Side-chain swaps in a nanobody against Elongin-B

Target, Elongin-B from Muroidea: LQASALSVYLMIRRHKTTIFVEAQESSTVLELKLMVEGLLQRPPEQQRLYKNDQLLEDGKTLGECGFTRHTALPHAPATVGLAFGKDAAFEALCIEP

Starting nanobody (VHH, 123 residues): QVQLQESGGGLVQPGGSLRLSCAASGFTIRNSTMSWVRQAPGEGREWVSDITRFSGDTFYADSVKGRFTIARDNVKNTLYLLMDSLKSDDTAVYYCARLRLGIPDSPEPPRHWGQGTQVTVSS

Computed backbone of the complex, before any changes:
Amino acid sequence: LQASALSVYLMIRRHKTTIFVEAQESSTVLELKLMVEGLLQRPPEQQRLYKNDQLLEDGKTLGECGFTRHTALPHAPATVGLAFGKDAAFEALCIEP
Amino acid sequence: QVQLQESGGGLVQPGGSLRLSCAASGFTIRNSTMSWVRQAPGEGREWVSDITRFSGDTFYADSVKGRFTIARDNVKNTLYLLMDSLKSDDTAVYYCARLRLGIPDSPEPPRHWGQGTQVTVSS
């Protein structure tokens, strides 16, 4: 198997907003924040991303955070929580149905 | 404009085989994650198989694993579902679907859908 790129499929969720994205296991959390910036117009320093309740570090890969091609599938994407903030004043993580 | 047209359905006996085709226009199949989904009468839609863009990794529902094969022909821009060892439980309308990325209209992953092709497995 030549697995040069291992795609993961994510639902990035904040309040009533959901963004469905494709990324790579090797992508960093910062790179994912850049994708969110392109879609929601908020720079990475104003974003916090979460797996469940755990805040994700910018330098970690998605694979290191536990998002793999086996757990973040096109038909069953993994959830990434999103909270916005400004000047170090971040909202609490809140995902509405 | 994205368009998906399924064909190749029909009536087949248990144990038989069919090949479904999905001709795509308005986008390149290689650049999209594609799926087959089926809907039996009176039931919700059931995911059958995925093939990921570029790398072509494949995934199958447990109910069809080992019997069905998803494939694509990037030259013809066509997605296939090769169905072997068909059972009566496989009777359904089969839809080809293209995964849409971005802000979805619903909590489910957004998809462009074809019109469907009927597969009937009956003795």
């Amino acid at each position: 198997l030549q697995a040069s790129a291992l795609s993961v499929y994510l639902m990035i969720r904040r309040h009533k907003t959901t963004i469905f994205v494709e990324a790579q296991e090797s992508s960093t959390v910062l790179e994912l924040k850049l994708m969110v910036e392109g879609l929601l117009q908020r720079p990475p320093e104003q974003q916090r991303l979460y797996k469940n309740d755990q805040l994700l570090e910018d330098g970690k890969t998605l694979g290191e955070c536990g998002f793999t091609r086996h757990t973040a599938l096109p038909h069953a994407p993994a959830t990434v929580g999103l909270a916005f903030g400004k000047d170090a004043a971040f909202e609490a993580l809140c995902i509405e149905p | 404009q994205v368009q998906l047209q399924e064909s190749g359905g029909g009536l087949v006996q248990p144990g038989g085989s069919l090949r479904l085709s999905c001709a795509a226009s308005g986008f390149t199949i290689r650049n999209s994650t594609m799926s087959w989904v089926r809907q039996a009468p009176g039931e919700g839609r059931e995911w059958v198989s995925d093939i990921t863009r570029f790398s072509g990794d494949t995934f199958y529902a447990d109910s069809v694993k080992g019997r069905f094969t998803i494939a694509r022909d990037n030259v013809k821009n066509t997605l296939y579902l090769l169905m072997d060892s068909l059972k009566s439980d496989d009777t359904a309308v089969y839809y080809c679907a293209r995964l849409r990325l971005g802000i979805p209209d619903s909590p489910e992953p957004p998809r462009h859908w074809g019109q469907g092709t009927q597969v009937t497995v009956s003795s």

The site lay on the target's strands around Y9 and T18 to E22, and on a loop bearing R69, L73, P74, H75 and P77. Numbering runs sequentially along each chain and follows no antibody scheme. In the starting binder, T33 of CDR1 hydrogen-bonded to target Y9, while framework W47 and CDR2 residues D50 and F59 met the target loop. Also in CDR2, R53 and D57 formed salt bridges with target E22 and R69, respectively. CDR3 gathered L99, L101, P109 and P110 around target F20, whose backbone paired with that of binder G102.

All structures and binding effects were computational judgments drawn from a predicted interface, and none was measured. Each candidate was made from the best design so far, called the parent sequence, and compared with it.

Candidate 1. T52->S in CDR2 ranked worse than the starting design. Threonine had only grazed target Y9 and P74. Serine gained a hydrogen bond to Y9, but binder P104 lost its packing against target I19. The new bond apparently did not make up for removing the branched side chain.

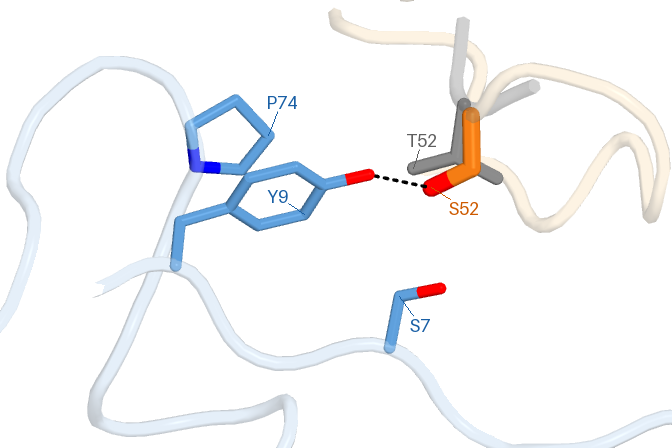
T52->S beside target S7, Y9 and P74, with the old side chain gray, the new one orange and target residues blue. Dashes in these pictures mark polar contacts in a single prediction; the text goes by what most predictions agree on, which may be fewer bonds.

Candidate 2. With L101->F and P107->D in CDR3, predicted binding was improved. Leucine had rested on target F20 and V21, and phenylalanine extended that coverage to Y9 and E22. Position 107 stayed peripheral, brushing target M11 and now R13. The broader aromatic surface was the likelier cause, although the swaps were not separated. Both entered the parent sequence.

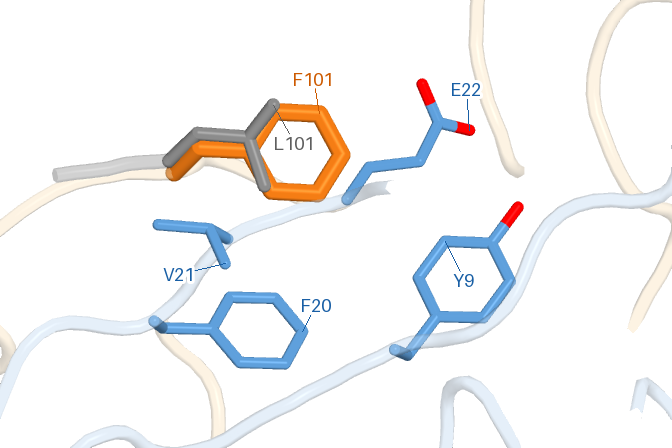
L101->F with target Y9, F20, V21 and E22.

Candidate 3. R111->N in CDR3 was predicted to be damaging and was dropped. Arginine had just reached target P74 and H75, whereas the shorter asparagine made no lasting contact. Binder D50 gained packing on target H75, but P109 came away from target M11, suggesting that R111 helped position CDR3.

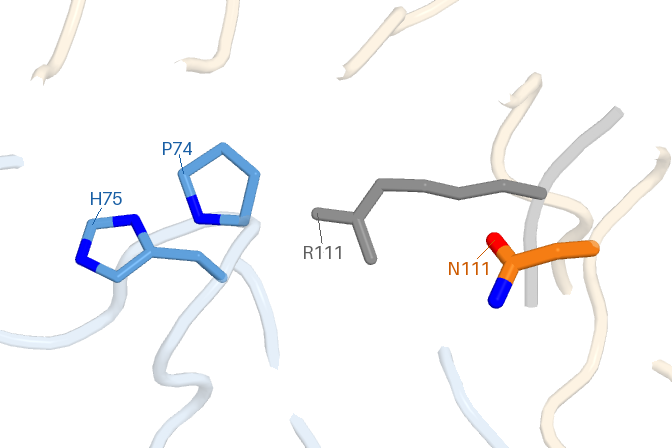
R111->N near target P74 and H75.

Candidate 4. Pairing T52->S with R100->F was inferior by the score, so the parent sequence stood. Serine again hydrogen-bonded to target Y9, replacing threonine's packing there, and binder L99 also lost contact with that ring. CDR3 position 100 only skimmed target F20 with either side chain. Together with candidate 1, this suggested that nonpolar contact suited position 52 better than a small polar group.

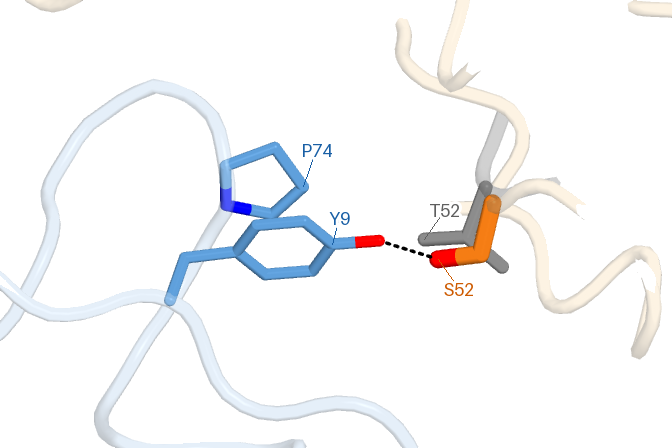
T52->S with target Y9 and P74.

Candidate 5. The variant carrying R53->Y and F101->Y was expected to be a weaker binder and was set aside. Y53 gave up the salt bridge and nearly all contact with target E22. Y101 also left E22, instead meeting target P74 and hydrogen-bonding to its backbone. The binder shifted, losing the T33 bond to target Y9 and the L99 packing on target Y9 and F20. Either the lost charge or the added hydroxyl at 101 could have been responsible.

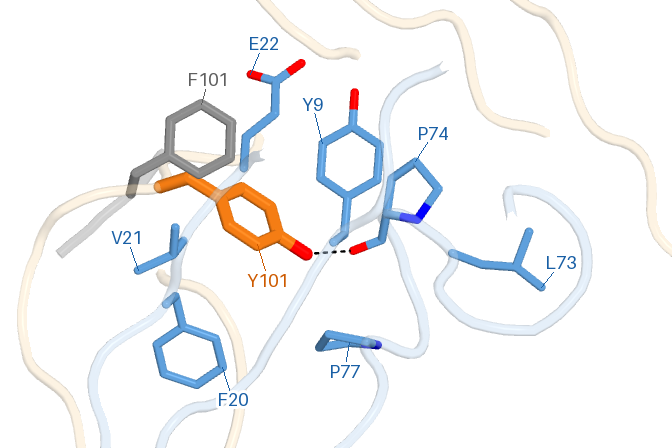
F101->Y among target Y9, F20, V21, E22 and P74.

Candidate 6. R53->T, L99->T, D107->T and P109->I together ranked far worse and were discarded. In the parent sequence, R53 had paired with target E22, L99 had covered target Y9, F20 and P74, and P109 had lain against target M11, F20 and P77. D107 had been marginal. The variant could not be placed reliably, so its contacts were unknown; disturbing several anchors at once was a plausible cause.

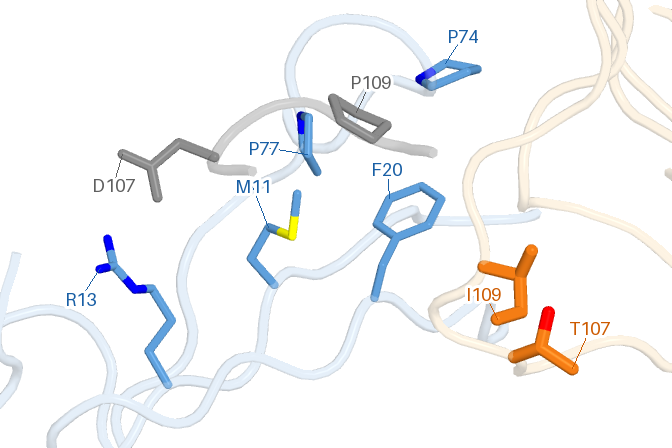
P109->I and D107->T, laid onto the parent's pose, near target M11, R13, F20 and P77.

Candidate 7. Predicted binding was essentially unchanged by R100->D, F101->L, P104->S and D107->P. L101 gave up target Y9 and E22, P107 settled on target P97, and position 100 remained marginal. In CDR3, S104 replaced proline's packing on target T18 with a backbone-to-backbone hydrogen bond. Binder S106 also bonded to T18, and I103 reached target L39. These gains may have offset the loss of the ring at 101. The parent sequence was retained.

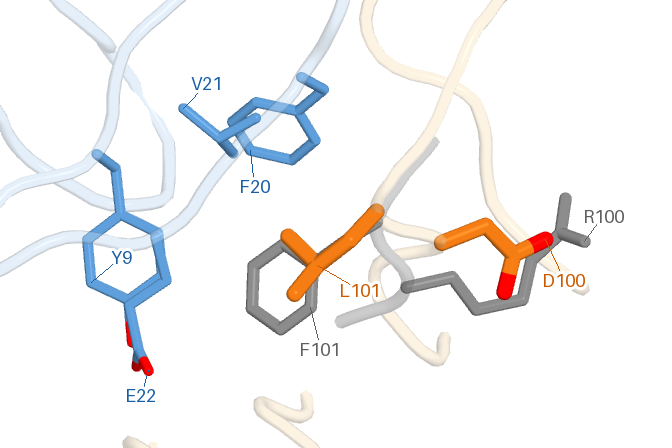
F101->L and R100->D with target Y9, F20, V21 and E22.

Candidate 8. S106->A was predicted to be tolerated, with no gain, and was not adopted. Neither residue held a steady contact with the target. The binder moved, gaining contacts with target L39, P74 and H75 while losing some with Y9 and E22, changes that may have cancelled out.

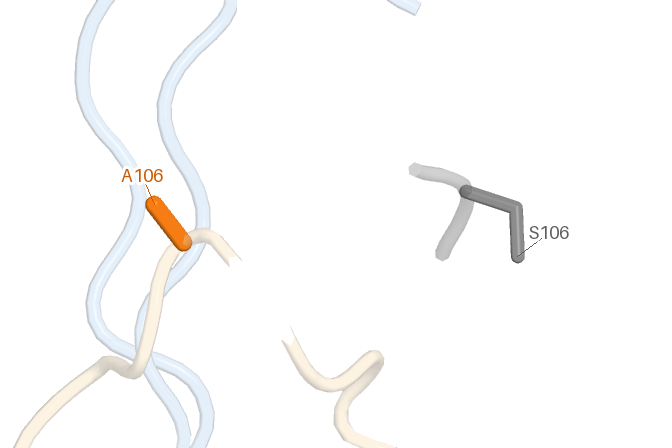
S106->A, with the old binder laid onto the new pose and no target residue close enough to draw.

Candidate 9. T33->F with P104->S reduced predicted binding, and neither was kept. S104 again paired with the backbone of target T18, and binder I103 reached target L39 and L40. F33 lay against target Y9 and P74 but lacked threonine's hydrogen bond. Meanwhile, binder D50, T52 and D57 lost their contacts with target P74, Y9 and R69, respectively. The bulky ring probably unsettled CDR2, though it was not tested alone.

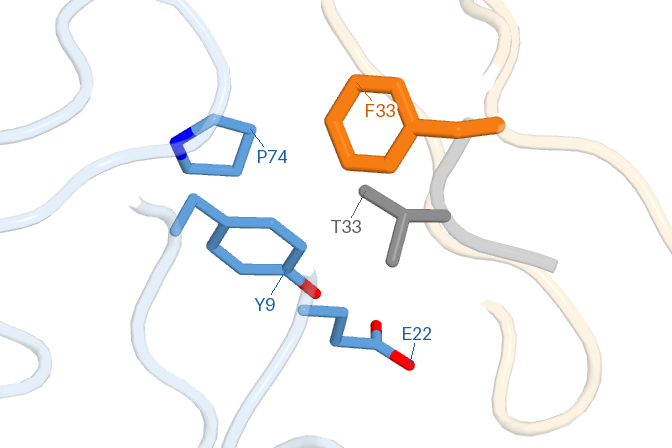
T33->F beside target Y9, E22 and P74.

Candidate 10. P104->F was superior by the score and joined the parent sequence. Where proline had leaned on target T18, phenylalanine paired with its backbone and packed against target F20. Binder S106 bonded to T18 and I103 met target L39, although L99, P109 and P110 each shed some packing. Proline has no backbone NH to donate, and serine had produced the same pairing, so removing proline probably let CDR3 align with the target strand. The ring may have added to that benefit.

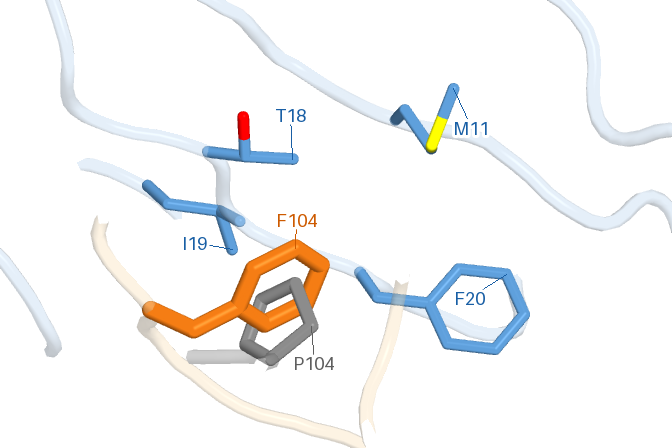
P104->F with target M11, T18, I19 and F20.

Candidate 11. The combination of I103->V and S106->A was predicted to be advantageous. Valine touched both L39 and L40 on the target helix, where isoleucine had met only L39. A106 kept the backbone hydrogen bond to target T18, which thus needed no serine hydroxyl, while binder P109 lost target M11. A better hydrophobic fit at 103 seemed the likelier explanation, but that swap was not isolated. Both were carried forward.

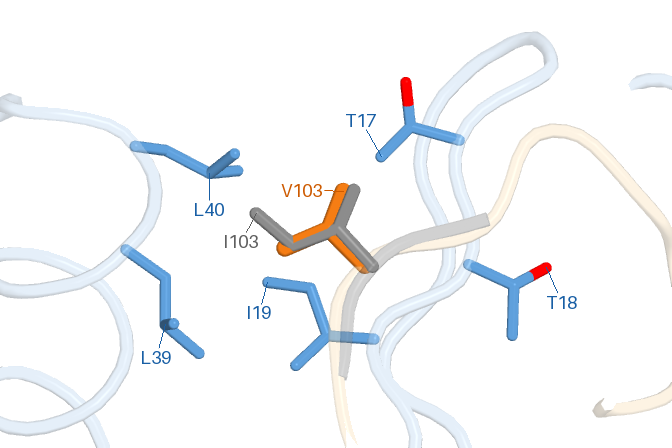
I103->V near target T18, I19, L39 and L40.

Candidate 12. S55->G in CDR2 ranked about level with the parent sequence, which stayed in place. Neither serine nor glycine engaged the target consistently, so removing the side chain appeared to cost the interface nothing.

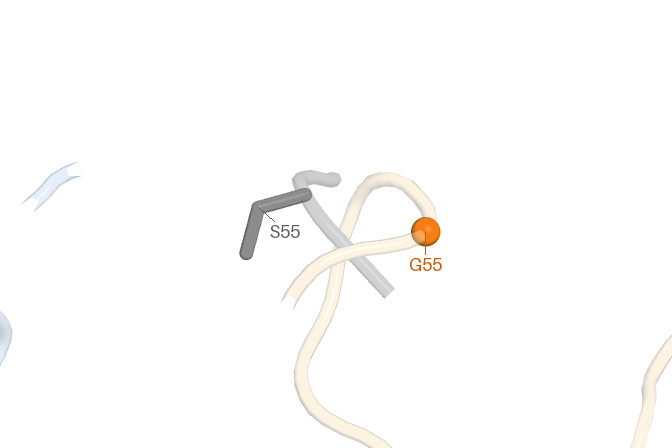
S55->G, with the old binder laid onto the new pose and no target residue within drawing range.

Candidate 13. T33->V, T52->I, R100->L and D107->E gave a design expected to be a stronger binder. T33 had by then packed only on target P74; the similarly sized valine added Y9, which position 52 also continued to touch. L100 stayed marginal. The longer E107 reached target P97 and made a backbone hydrogen bond to target T18, where aspartate had made only glancing contacts. Binder A106 paired with the backbone of target K16 and P109 regained target M11, while F104 left target F20. Credit could not be divided, and all four swaps passed into the parent sequence.

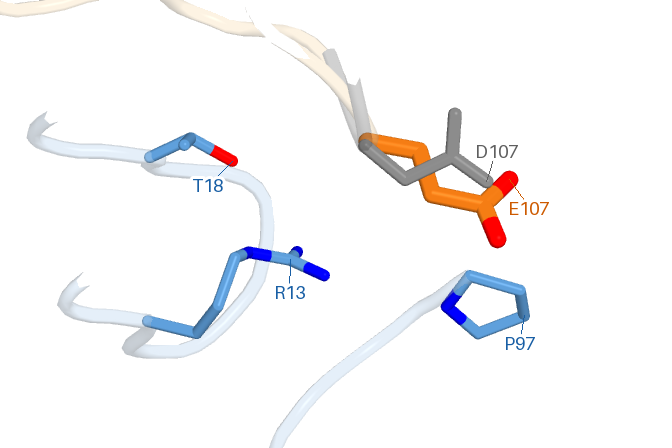
D107->E with target R13, T18 and P97.

Candidate 14. Predicted binding was reduced by V33->L plus P109->S, and the pair was rejected. Leucine kept target P74 but traded Y9 for F20, and serine lost proline's hold on target M11 and F20. The salt bridge from binder D57 to target R69 disappeared, as it had with F33. Excess size at 33 and lost nonpolar contact at 109 were both plausible causes.

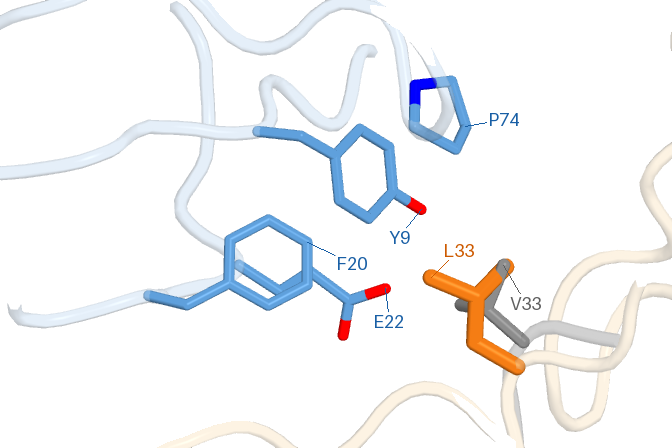
V33->L among target Y9, F20, E22 and P74.

Candidate 15. E107->D left predicted binding about the same, and glutamate was retained. Aspartate lost the hydrogen bond to target T18 and barely reached target P97. Those contacts apparently counted for little, implying that the gain in candidate 13 came mainly from its other swaps.

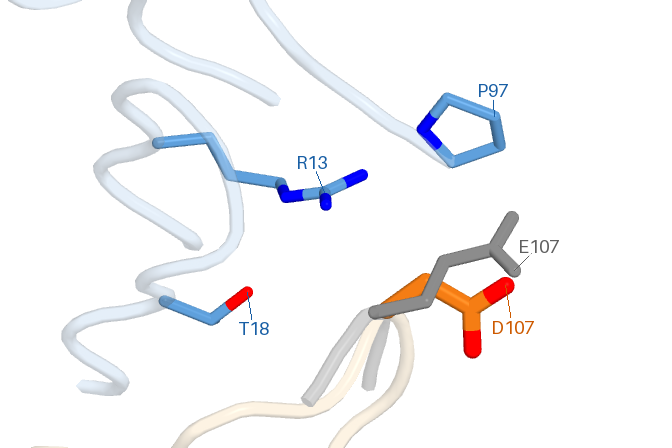
E107->D beside target R13, T18 and P97.

Candidate 16. The set R53->Y, F59->W, E107->W and P109->L was inferior by the score and went no further. W59 spread from target L73 to R69 and P74. W107 added packing on target R13 but lost the bond to T18, and L109 added target T18 to M11 and F20. As in candidate 5, Y53 forfeited the salt bridge to target E22. That loss may have outweighed the extra packing, though the other swaps could have contributed.

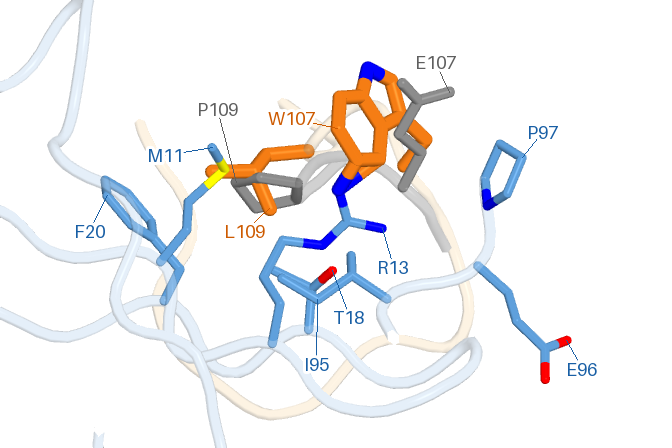
E107->W and P109->L with target M11, R13, T18, F20 and P97.

Candidate 17. I52->Y, L100->I, V103->L and A106->K were predicted to be tolerated, ranking about even, and the parent sequence was kept. Y52 extended from target Y9 to S7 and P74, and L103 exchanged target L39 for I19 while keeping L40. I100 still only grazed target F20. K106 preserved the bonds to target K16 and T18, consistent with a position that worked through its backbone.

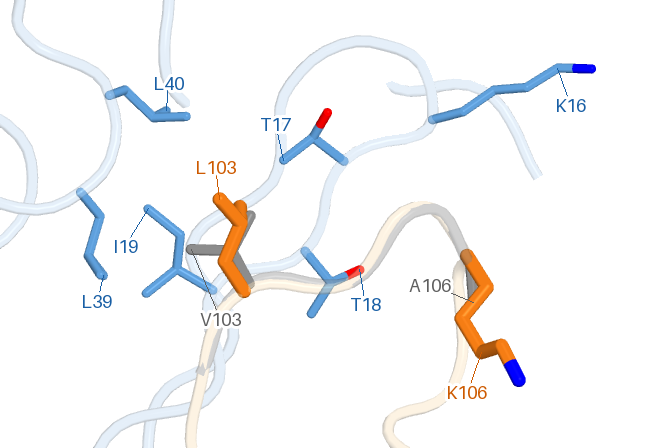
V103->L and A106->K near target K16, T18, I19, L39 and L40.

Candidate 13 was the best design overall, ranking far better than the start, with a confidently predicted interface. It carried T33->V, T52->I, R100->L, L101->F, I103->V, P104->F, S106->A and P107->E.

Final sequence: QVQLQESGGGLVQPGGSLRLSCAASGFTIRNSVMSWVRQAPGEGREWVSDIIRFSGDTFYADSVKGRFTIARDNVKNTLYLLMDSLKSDDTAVYYCARLLFGVFDAEEPPRHWGQGTQVTVSS

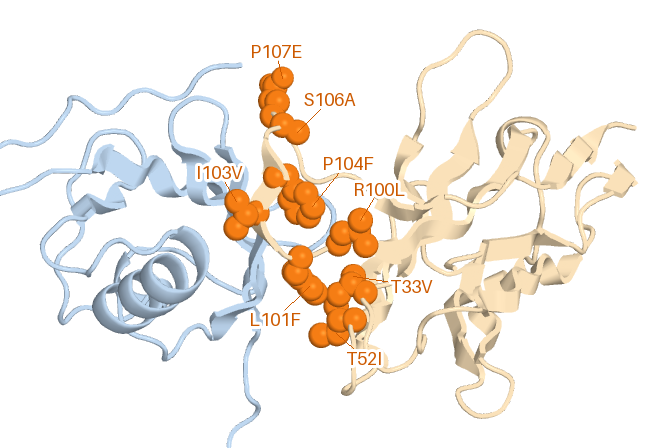
The whole final complex, with the target pale blue, the binder pale orange and side chains that differ from the start as orange spheres.

The predictions favored a binder that covered target Y9, F20 and P74 with well-fitted nonpolar side chains: compact valine at 33, isoleucine at 52, leucine at 99, phenylalanine at 101 and proline at 109. Around these, binder R53 and D57 supplied charges opposite to target E22 and R69, while W47, D50 and F59 held the target loop. They also favored a CDR3 backbone paired with target F20, T18 and K16 through positions 102, 104 and 106, with phenylalanine in place of proline at 104 and an aliphatic residue at 103 facing the target helix. Binder positions 55, 100 and 106 accepted some variety, and either acidic residue served at 107.

The swaps most clearly disfavored on their own were serine at 52 and asparagine at 111. On the less direct evidence of combined swaps, the predictions also argued against replacing R53 or P109, or enlarging position 33 to leucine or phenylalanine.